# Fitting a minibinder to a bacterial aspartyl protease

This site on a bacterial aspartyl protease posed a mixed chemical problem. Much of it consisted of loops, where hydrophobic side chains lay among carboxylates and exposed backbone. A binder had to cover the greasy patches while providing partners for any polar groups it cut off from water.

Target sequence: MGTFFVEALLAAPERPERRQPIELLVDSGSTYTWVGAALLRALSVAPTERRRVVTIDGQVAERDAAEVLITLDGRTLHTVCLFGDAGDLDVLGAYTLEGFGLAVDPVQRKLIPALQYGAATA

Starting minibinder, 91 residues: MAVQDSPRYRFILRLERSPDGDGRFRFLQHVEPRDGSPAPLSEADAQAIKAVARDTIREYGPVRTEADAEAFKRTFFRRNRELQERIRRSQ

Structure prediction before any mutation:
Amino acid sequence: MGTFFVEALLAAPERPERRQPIELLVDSGSTYTWVGAALLRALSVAPTERRRVVTIDGQVAERDAAEVLITLDGRTLHTVCLFGDAGDLDVLGAYTLEGFGLAVDPVQRKLIPALQYGAATA
Amino acid sequence: MAVQDSPRYRFILRLERSPDGDGRFRFLQHVEPRDGSPAPLSEADAQAIKAVARDTIREYGPVRTEADAEAFKRTFFRRNRELQERIRRSQ
Repeated sequence: MGTFFVEALLAAPERPERRQPIELLVDSGSTYTWVGAALLRALSVAPTERRRVVTIDGQVAERDAAEVLITLDGRTLHTVCLFGDAGDLDVLGAYTLEGFGLAVDPVQRKLIPALQYGAATA
Repeated sequence: MAVQDSPRYRFILRLERSPDGDGRFRFLQHVEPRDGSPAPLSEADAQAIKAVARDTIREYGPVRTEADAEAFKRTFFRRNRELQERIRRSQ
């Protein structure tokens, strides 16, 4: 879907004041947000779990993952982030977009508020 | 999926239509060492490779038609080849 970049700030949850700017390719076809391992390492983010993902060649693989803090347009949330290989683009994935309550506007090439469904009772 | 090889790296580009049916192409890039190649990319080379992809995506905007996708691929691989030549000369 998306073919545009957004600016965000990335931080380790343990050092939320140490924020690094990052440009993320918006890609709602990616389940998870991906950030290069070198940047995550520079922020002292260590892997805390592994996730099963489908790689570019269609294979199922496990990748290191951790929670990070991500700031978009002044809002900060925790999100799962996968460790990307060197040279791969950093990607803003569907899971993180849903957490922010955002959808993609492909005409205006920007993120917009999305309708979110809850489990509330009447 | 298209592949471009250099002496040390293989660049894999995939432009595929969105599974949500909006008619747009998703951009996926991966860079891997060639068989028998030693250690991963340097930080500087990794950043330069990412910059080529970022700049090409920004220049073309939405890739909507097959002709757009072909032009994008030609530009992307030309720029990557030029970058690989610069990296080689700097070593």

The structures and binding effects described here were all inferred by computation, and none was observed experimentally. Each mutant was made from the incumbent, the best design up to that point, and compared with it. Residues belong to the binder unless labelled as the target's.

## The loop and strand facing target Pro106 and Gly87

R24Y replaced a loop arginine that lay against target Pro106 and hydrogen-bonded to its backbone. Predicted affinity increased, and the mutant became the incumbent. Tyr24 gave up the hydrogen bond but touched both Met1 and Pro106 of the target, while Pro19 settled against target Gly29. A ring probably suited those nonpolar neighbours better than a charged group did.

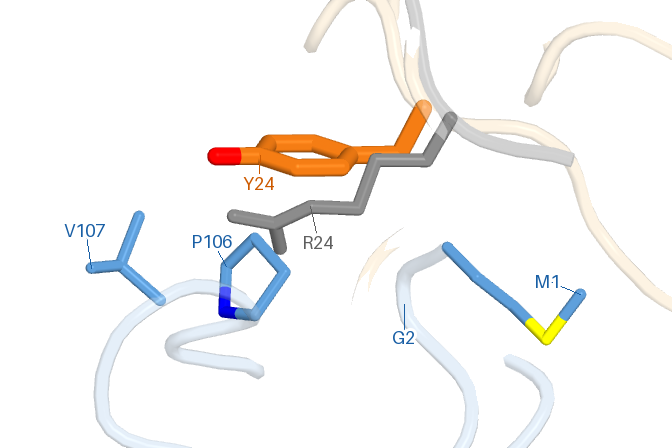
R24Y, with the old side chain in gray, the new one in orange, and target Met1, Gly2, Pro106 and Val107 in blue. Dashes in these pictures mark polar contacts in a single prediction; a bond that most other predictions lack is treated as absent in the text.

I12T, F25Y and V63A came together. The strand residues Ile12 and Phe25 had, respectively, rested on target Ile56 and grazed the target's N-terminus, while loop residue Val63 touched target Met1. Predicted affinity was essentially unchanged, and the incumbent stayed. Thr12 still reached target Ile56, Tyr25 brushed target Thr3, and Ala63 had no lasting contact, suggesting that the valine's contact mattered little.

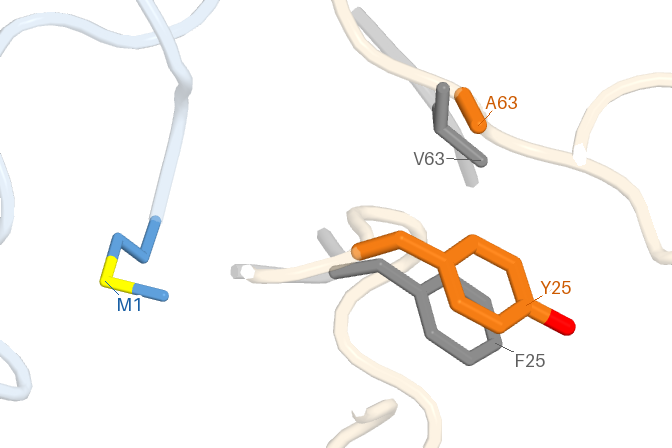
F25Y and V63A beside target Met1.

Q29R altered a third-strand glutamine that hydrogen-bonded to the backbone of target Gly87. Predicted binding was about the same, so the mutation was set aside. Arg29 kept that bond and touched target Leu89, which Phe27 ceased to contact. One contact may simply have replaced another.

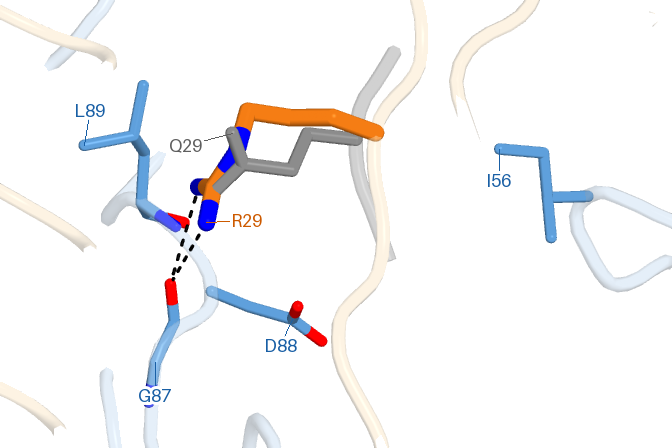
Q29R with target Ile56, Gly87, Asp88 and Leu89.

## Around target Asp27 and Phe5

Y24W, R26H and P62Y were combined. Tyr24 had covered target Met1 and Pro106, and loop residue Pro62 had skimmed the same region. Arg26, on the third strand, formed a salt bridge with target Asp27 and a hydrogen bond to the backbone of target Gly29. The mutant was predicted to bind more weakly. Tyr62 reached target Pro106 and Val107, but Trp24 and His26 only grazed target Thr3, and Arg14 and Asp20 lost hydrogen bonds. These losses plausibly outweighed the new packing, though no mutation was isolated.

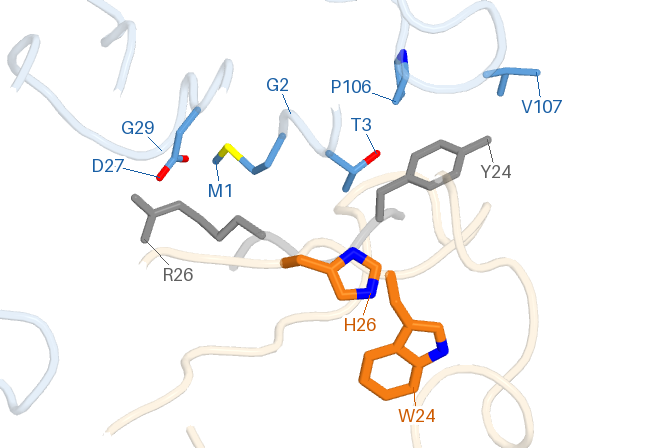
R26H and Y24W near target Met1, Thr3, Asp27, Gly29 and Pro106.

I57G changed a first-helix isoleucine nestled against target Phe5 and Leu25. Predicted affinity decreased sharply, and the binder could no longer be placed reliably on the target. Glycine probably left this hydrophobic patch uncovered, and its flexibility may also have loosened the helix.

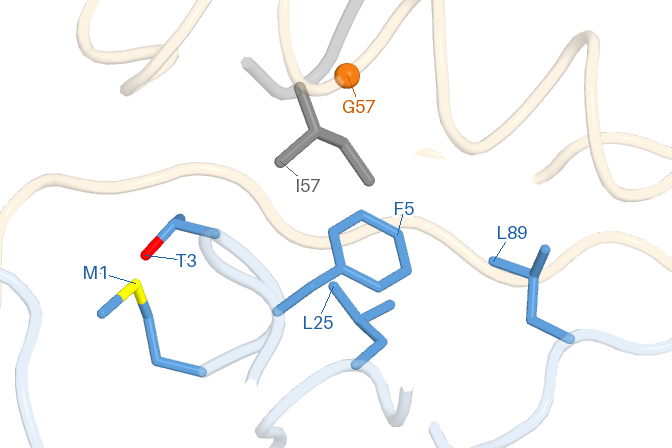
I57G with target Phe5, Leu25 and Leu89.

## The strands and their flanking contacts

One mutant carried L15Y, Y24E and L28F. On the strands, Leu15 had grazed target Met1 and Leu28 had leaned on target Ile56; Tyr24 lay on target Met1 and Pro106. Predicted binding was much weaker. Glu24 formed a salt bridge with target Arg109 and Phe28 touched target Met1 and Ile56, but Tyr15 found no steady partner. Phe27 and Lys50 both left target Leu89, so the new contacts may have come at the cost of the wider fit.

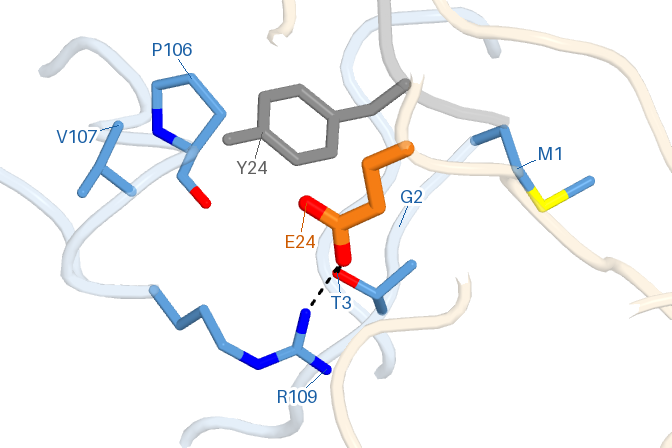
Y24E with target Met1, Thr3, Pro106 and Arg109.

Q4A and H30E changed two strand residues. Gln4 had no persistent contact, whereas His30 touched target Ile56 and Asp85 and hydrogen-bonded to target Asp88. The pair was expected to reduce affinity greatly, and no dependable complex emerged. Repulsion between Glu30 and the two target aspartates was a likely cause, although Q4A could have contributed.

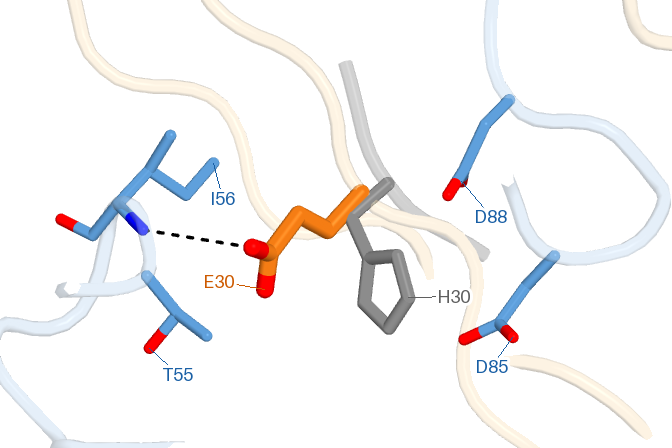
H30E among target Thr55, Ile56, Asp85 and Asp88.

V31W, L41Q and K50H all faced one target loop. Strand residue Val31 skimmed it, loop residue Leu41 touched target Ala86, and helix residue Lys50 lay along target Gly87 to Leu89 while pairing with target Asp90. Predicted affinity decreased steeply, leaving the binding mode uncertain. Added bulk, added polarity and the loss of lysine's reach and charge were all possible reasons.

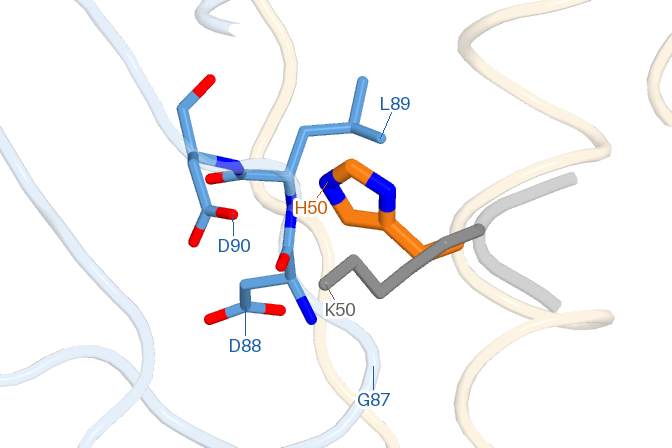
K50H, laid onto the earlier design's pose, with target Gly87, Asp88, Leu89 and Asp90.

M1R replaced the binder's N-terminal methionine, which rested against target Asp57. Predicted affinity hardly moved, and the incumbent was retained. Arg1 made a salt bridge with that aspartate, while Lys50 lost its bridge to target Asp90. The two effects may have cancelled, and exposed ion pairs often gain little over hydration anyway.

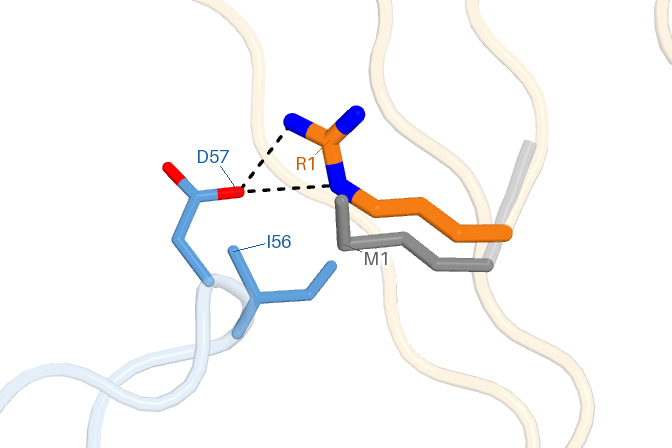
M1R beside target Ile56 and Asp57.

## The target's N-terminus and Pro106 loop

F27K was paired with P62V. Phe27, on the third strand, had touched target Met1 and Leu89, while Pro62 brushed target Met1, Pro106 and Arg109. These mutations were predicted to weaken binding greatly. Lys27 scarcely reached target Asp27 and Gly29, Val62 remained peripheral, and Pro19 and Asp20 lost their contacts. Giving up aromatic packing without gaining a salt bridge may have been part of the cost.

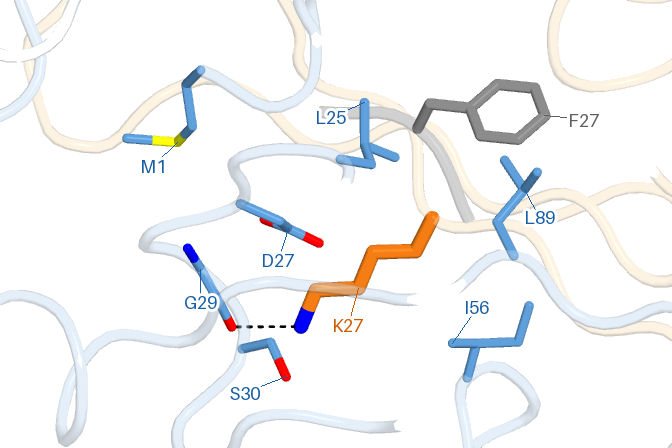
F27K with target Met1, Asp27, Gly29 and Leu89.

Y24R and V63S changed two loop residues that touched target Met1, the tyrosine also covering target Pro106. Predicted affinity decreased. Arg24 regained its hydrogen bond to the target backbone but sat close to the likewise positive target Arg109, and Ser63 made only glancing contact. This agreed with the earlier preference for tyrosine and suggested charge repulsion as one reason.

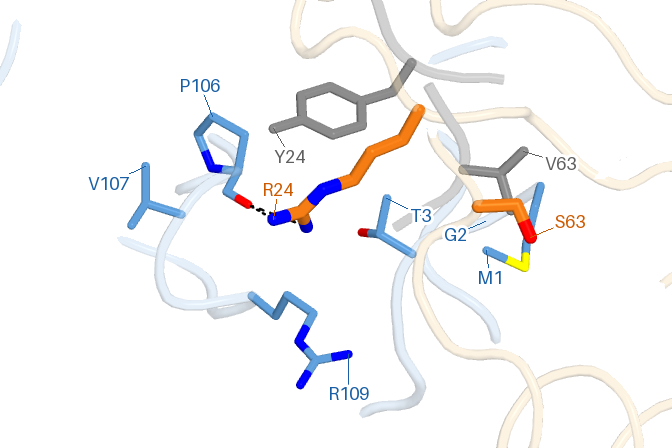
Y24R and V63S near target Met1, Pro106 and Arg109.

L41M and P62Y altered the leucine on target Ala86 and the proline at the edge of the target's Pro106 loop. Predicted binding was stronger, and both mutations entered the incumbent. Met41 kept the alanine contact and Tyr62 lay against target Pro106 and Val107, although Lys50 lost its salt bridge. Broader nonpolar contact plausibly helped, but the credit could not be divided.

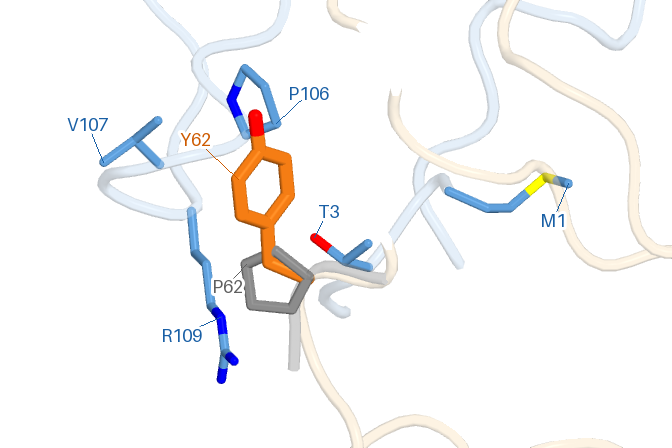
P62Y with target Pro106, Val107 and Arg109.

## The strands facing target Asp27 and Ile56

R26H, this time alone, replaced the arginine that engaged target Asp27 and Gly29. It was expected to reduce affinity. His26 made only faint contacts, and Gln29 lost its hydrogen bond to target Gly87. Being shorter and mostly neutral, histidine probably could not serve the carboxylate and the backbone as arginine had.

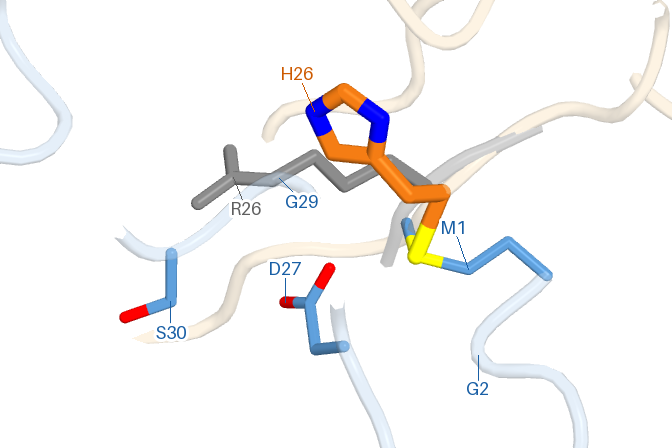
R26H with target Met1, Gly2, Asp27 and Gly29.

R14F, R26D and I49L came next. Strand residue Arg14 had lain on target Ile56, Arg26 paired with target Asp27, and helix residue Ile49 grazed target Gly87. Predicted binding was far weaker, with no trustworthy arrangement of the complex. Facing target Asp27 with another carboxylate was probably unfavorable, though the other mutations may have added to the loss.

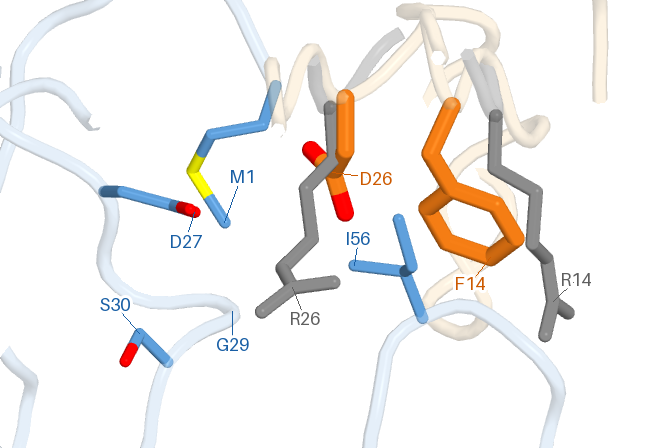
R26D and R14F with target Asp27, Gly29 and Ile56.

I12L, Q29R and Y62G were introduced together. Ile12 had touched target Ile56, Gln29 bonded to the backbone of target Gly87, and Tyr62 covered target Pro106 and Val107. Predicted affinity increased, and all three were carried forward. Leu12 and Arg29 preserved their predecessors' contacts. Gly62 surrendered the ring's packing, but the neighbouring Gly61 backbone gained a hydrogen bond to target Arg109. Binder Met1 also reached target Ile56 as His30 left it, and Val31 met target Gly87. Glycine may have let its loop adjust, although its effect was not isolated.

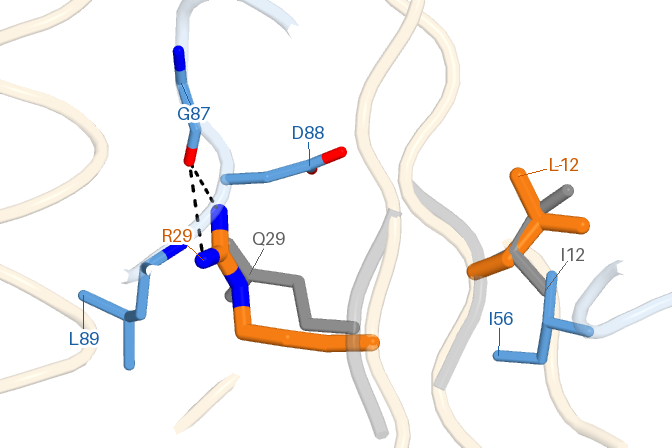
Q29R and I12L with target Ile56, Gly87, Asp88 and Leu89.

L13A, R26L and H30E all fell on strands. Leu13 had grazed target Ile56, Arg26 engaged target Met1, Asp27 and Gly29, and His30 met target Asp85 and Asp88. The combination was predicted to weaken binding severely, and its placement was unreliable. Removing a positive charge and adding a negative one probably suited this acidic surface poorly.

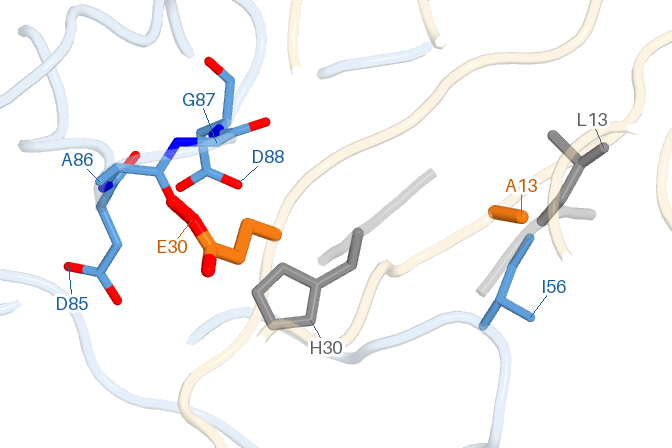
H30E and L13A with target Ile56, Asp85 and Asp88.

## The contacts at target Ser28 and Asp88

D20E and F25H changed a loop aspartate hydrogen-bonded to target Ser28 and a phenylalanine that skimmed target Met1 and Thr3. Predicted affinity decreased greatly. Glu20 lost the bond, His25 made only light contacts, and Arg14, Pro19 and Tyr24 each lost an interaction. The spread of losses suggested that one or both mutations had disturbed the loop's shape.

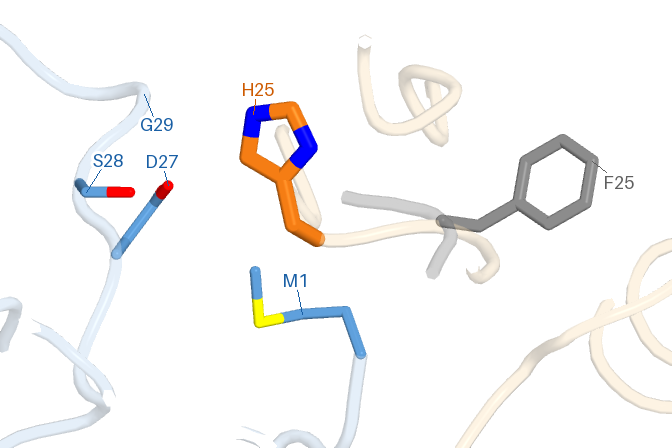
F25H with target Met1, Asp27, Ser28 and Gly29.

P19N and D20Y replaced adjacent loop residues, the proline resting on target Gly29 and the aspartate bonded to target Ser28. Predicted binding was much weaker. The modelled complex was too uncertain for contacts to explain this, but the loop may have depended on proline's rigidity, aspartate's short polar side chain, or both.

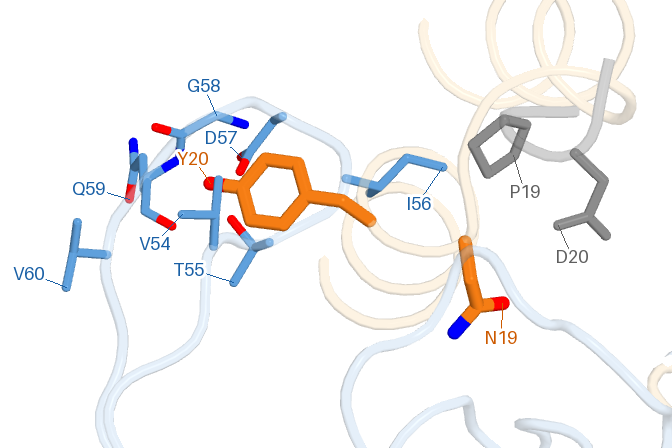
P19N and D20Y, laid onto the earlier design's pose, with target Val54 through Val60.

Y24V, R29I and H30N changed the tyrosine on target Met1, Gly2 and Pro106, the arginine bonded to target Gly87, and the histidine at target Asp85 and Asp88. Together they were expected to reduce affinity substantially. Asn30 kept a hydrogen bond to target Asp88, but Val24 and Ile29 hardly reached the target, and Val31 lost its backbone hydrogen bond. The smaller side chains probably gave up more than new hydrogen bonds from Lys50 could restore.

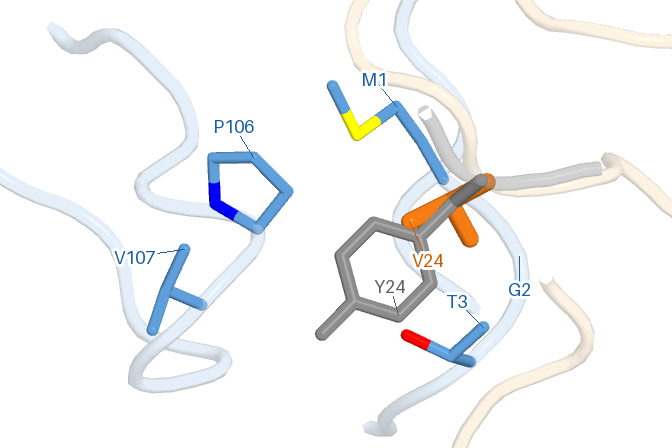
Y24V with target Met1, Gly2, Thr3 and Pro106.

## The interface as a whole

The best design overall was the I12L, Q29R and Y62G mutant, and its predicted binding was far stronger than that of the starting design. Its net mutations were I12L, R24Y, Q29R, L41M and P62G.

Final sequence: MAVQDSPRYRFLLRLERSPDGDGYFRFLRHVEPRDGSPAPMSEADAQAIKAVARDTIREYGGVRTEADAEAFKRTFFRRNRELQERIRRSQ

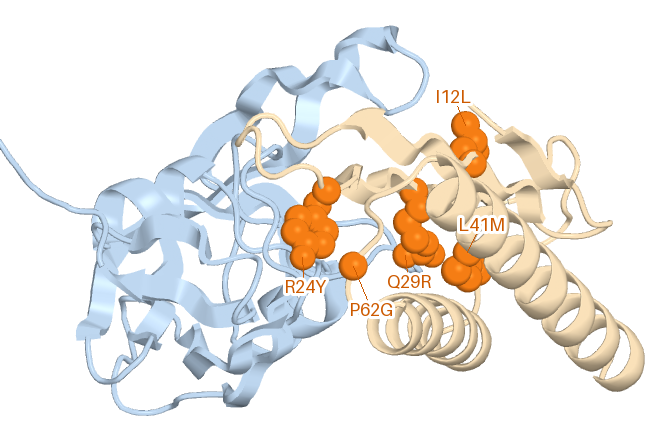
The final complex, with the target in pale blue, the binder in pale orange, and side chains that differ from the start as orange spheres.

Single mutations gave the clearest guidance. The predictions favored a substantial hydrophobic side chain at binder position 57 against target Phe5 and Leu25, arginine at 26 for target Asp27 and Gly29, and tyrosine at 24 across target Met1 and Pro106.

Combined mutations more tentatively favored keeping Pro19 and Asp20 at target Gly29 and Ser28, an aromatic residue at 27, histidine at 30 beside target Asp85 and Asp88, and lysine at 50 along the same target loop. Leu12, Arg14 and Leu28 surrounded target Ile56, while Arg54 and Arg58 paired with target Glu23, although these two were never varied. Position 29 accepted either glutamine or arginine as a hydrogen-bond donor, and both tyrosine and glycine at 62 appeared in improved designs.

The predictions disfavored stripping the helix of its hydrophobic contact, and went against mutants that placed carboxylates opposite the target's aspartates or pulled the Pro19 loop away. A new salt bridge was not enough in itself: they favored designs that added contacts while keeping the main hydrophobic and polar partners in place.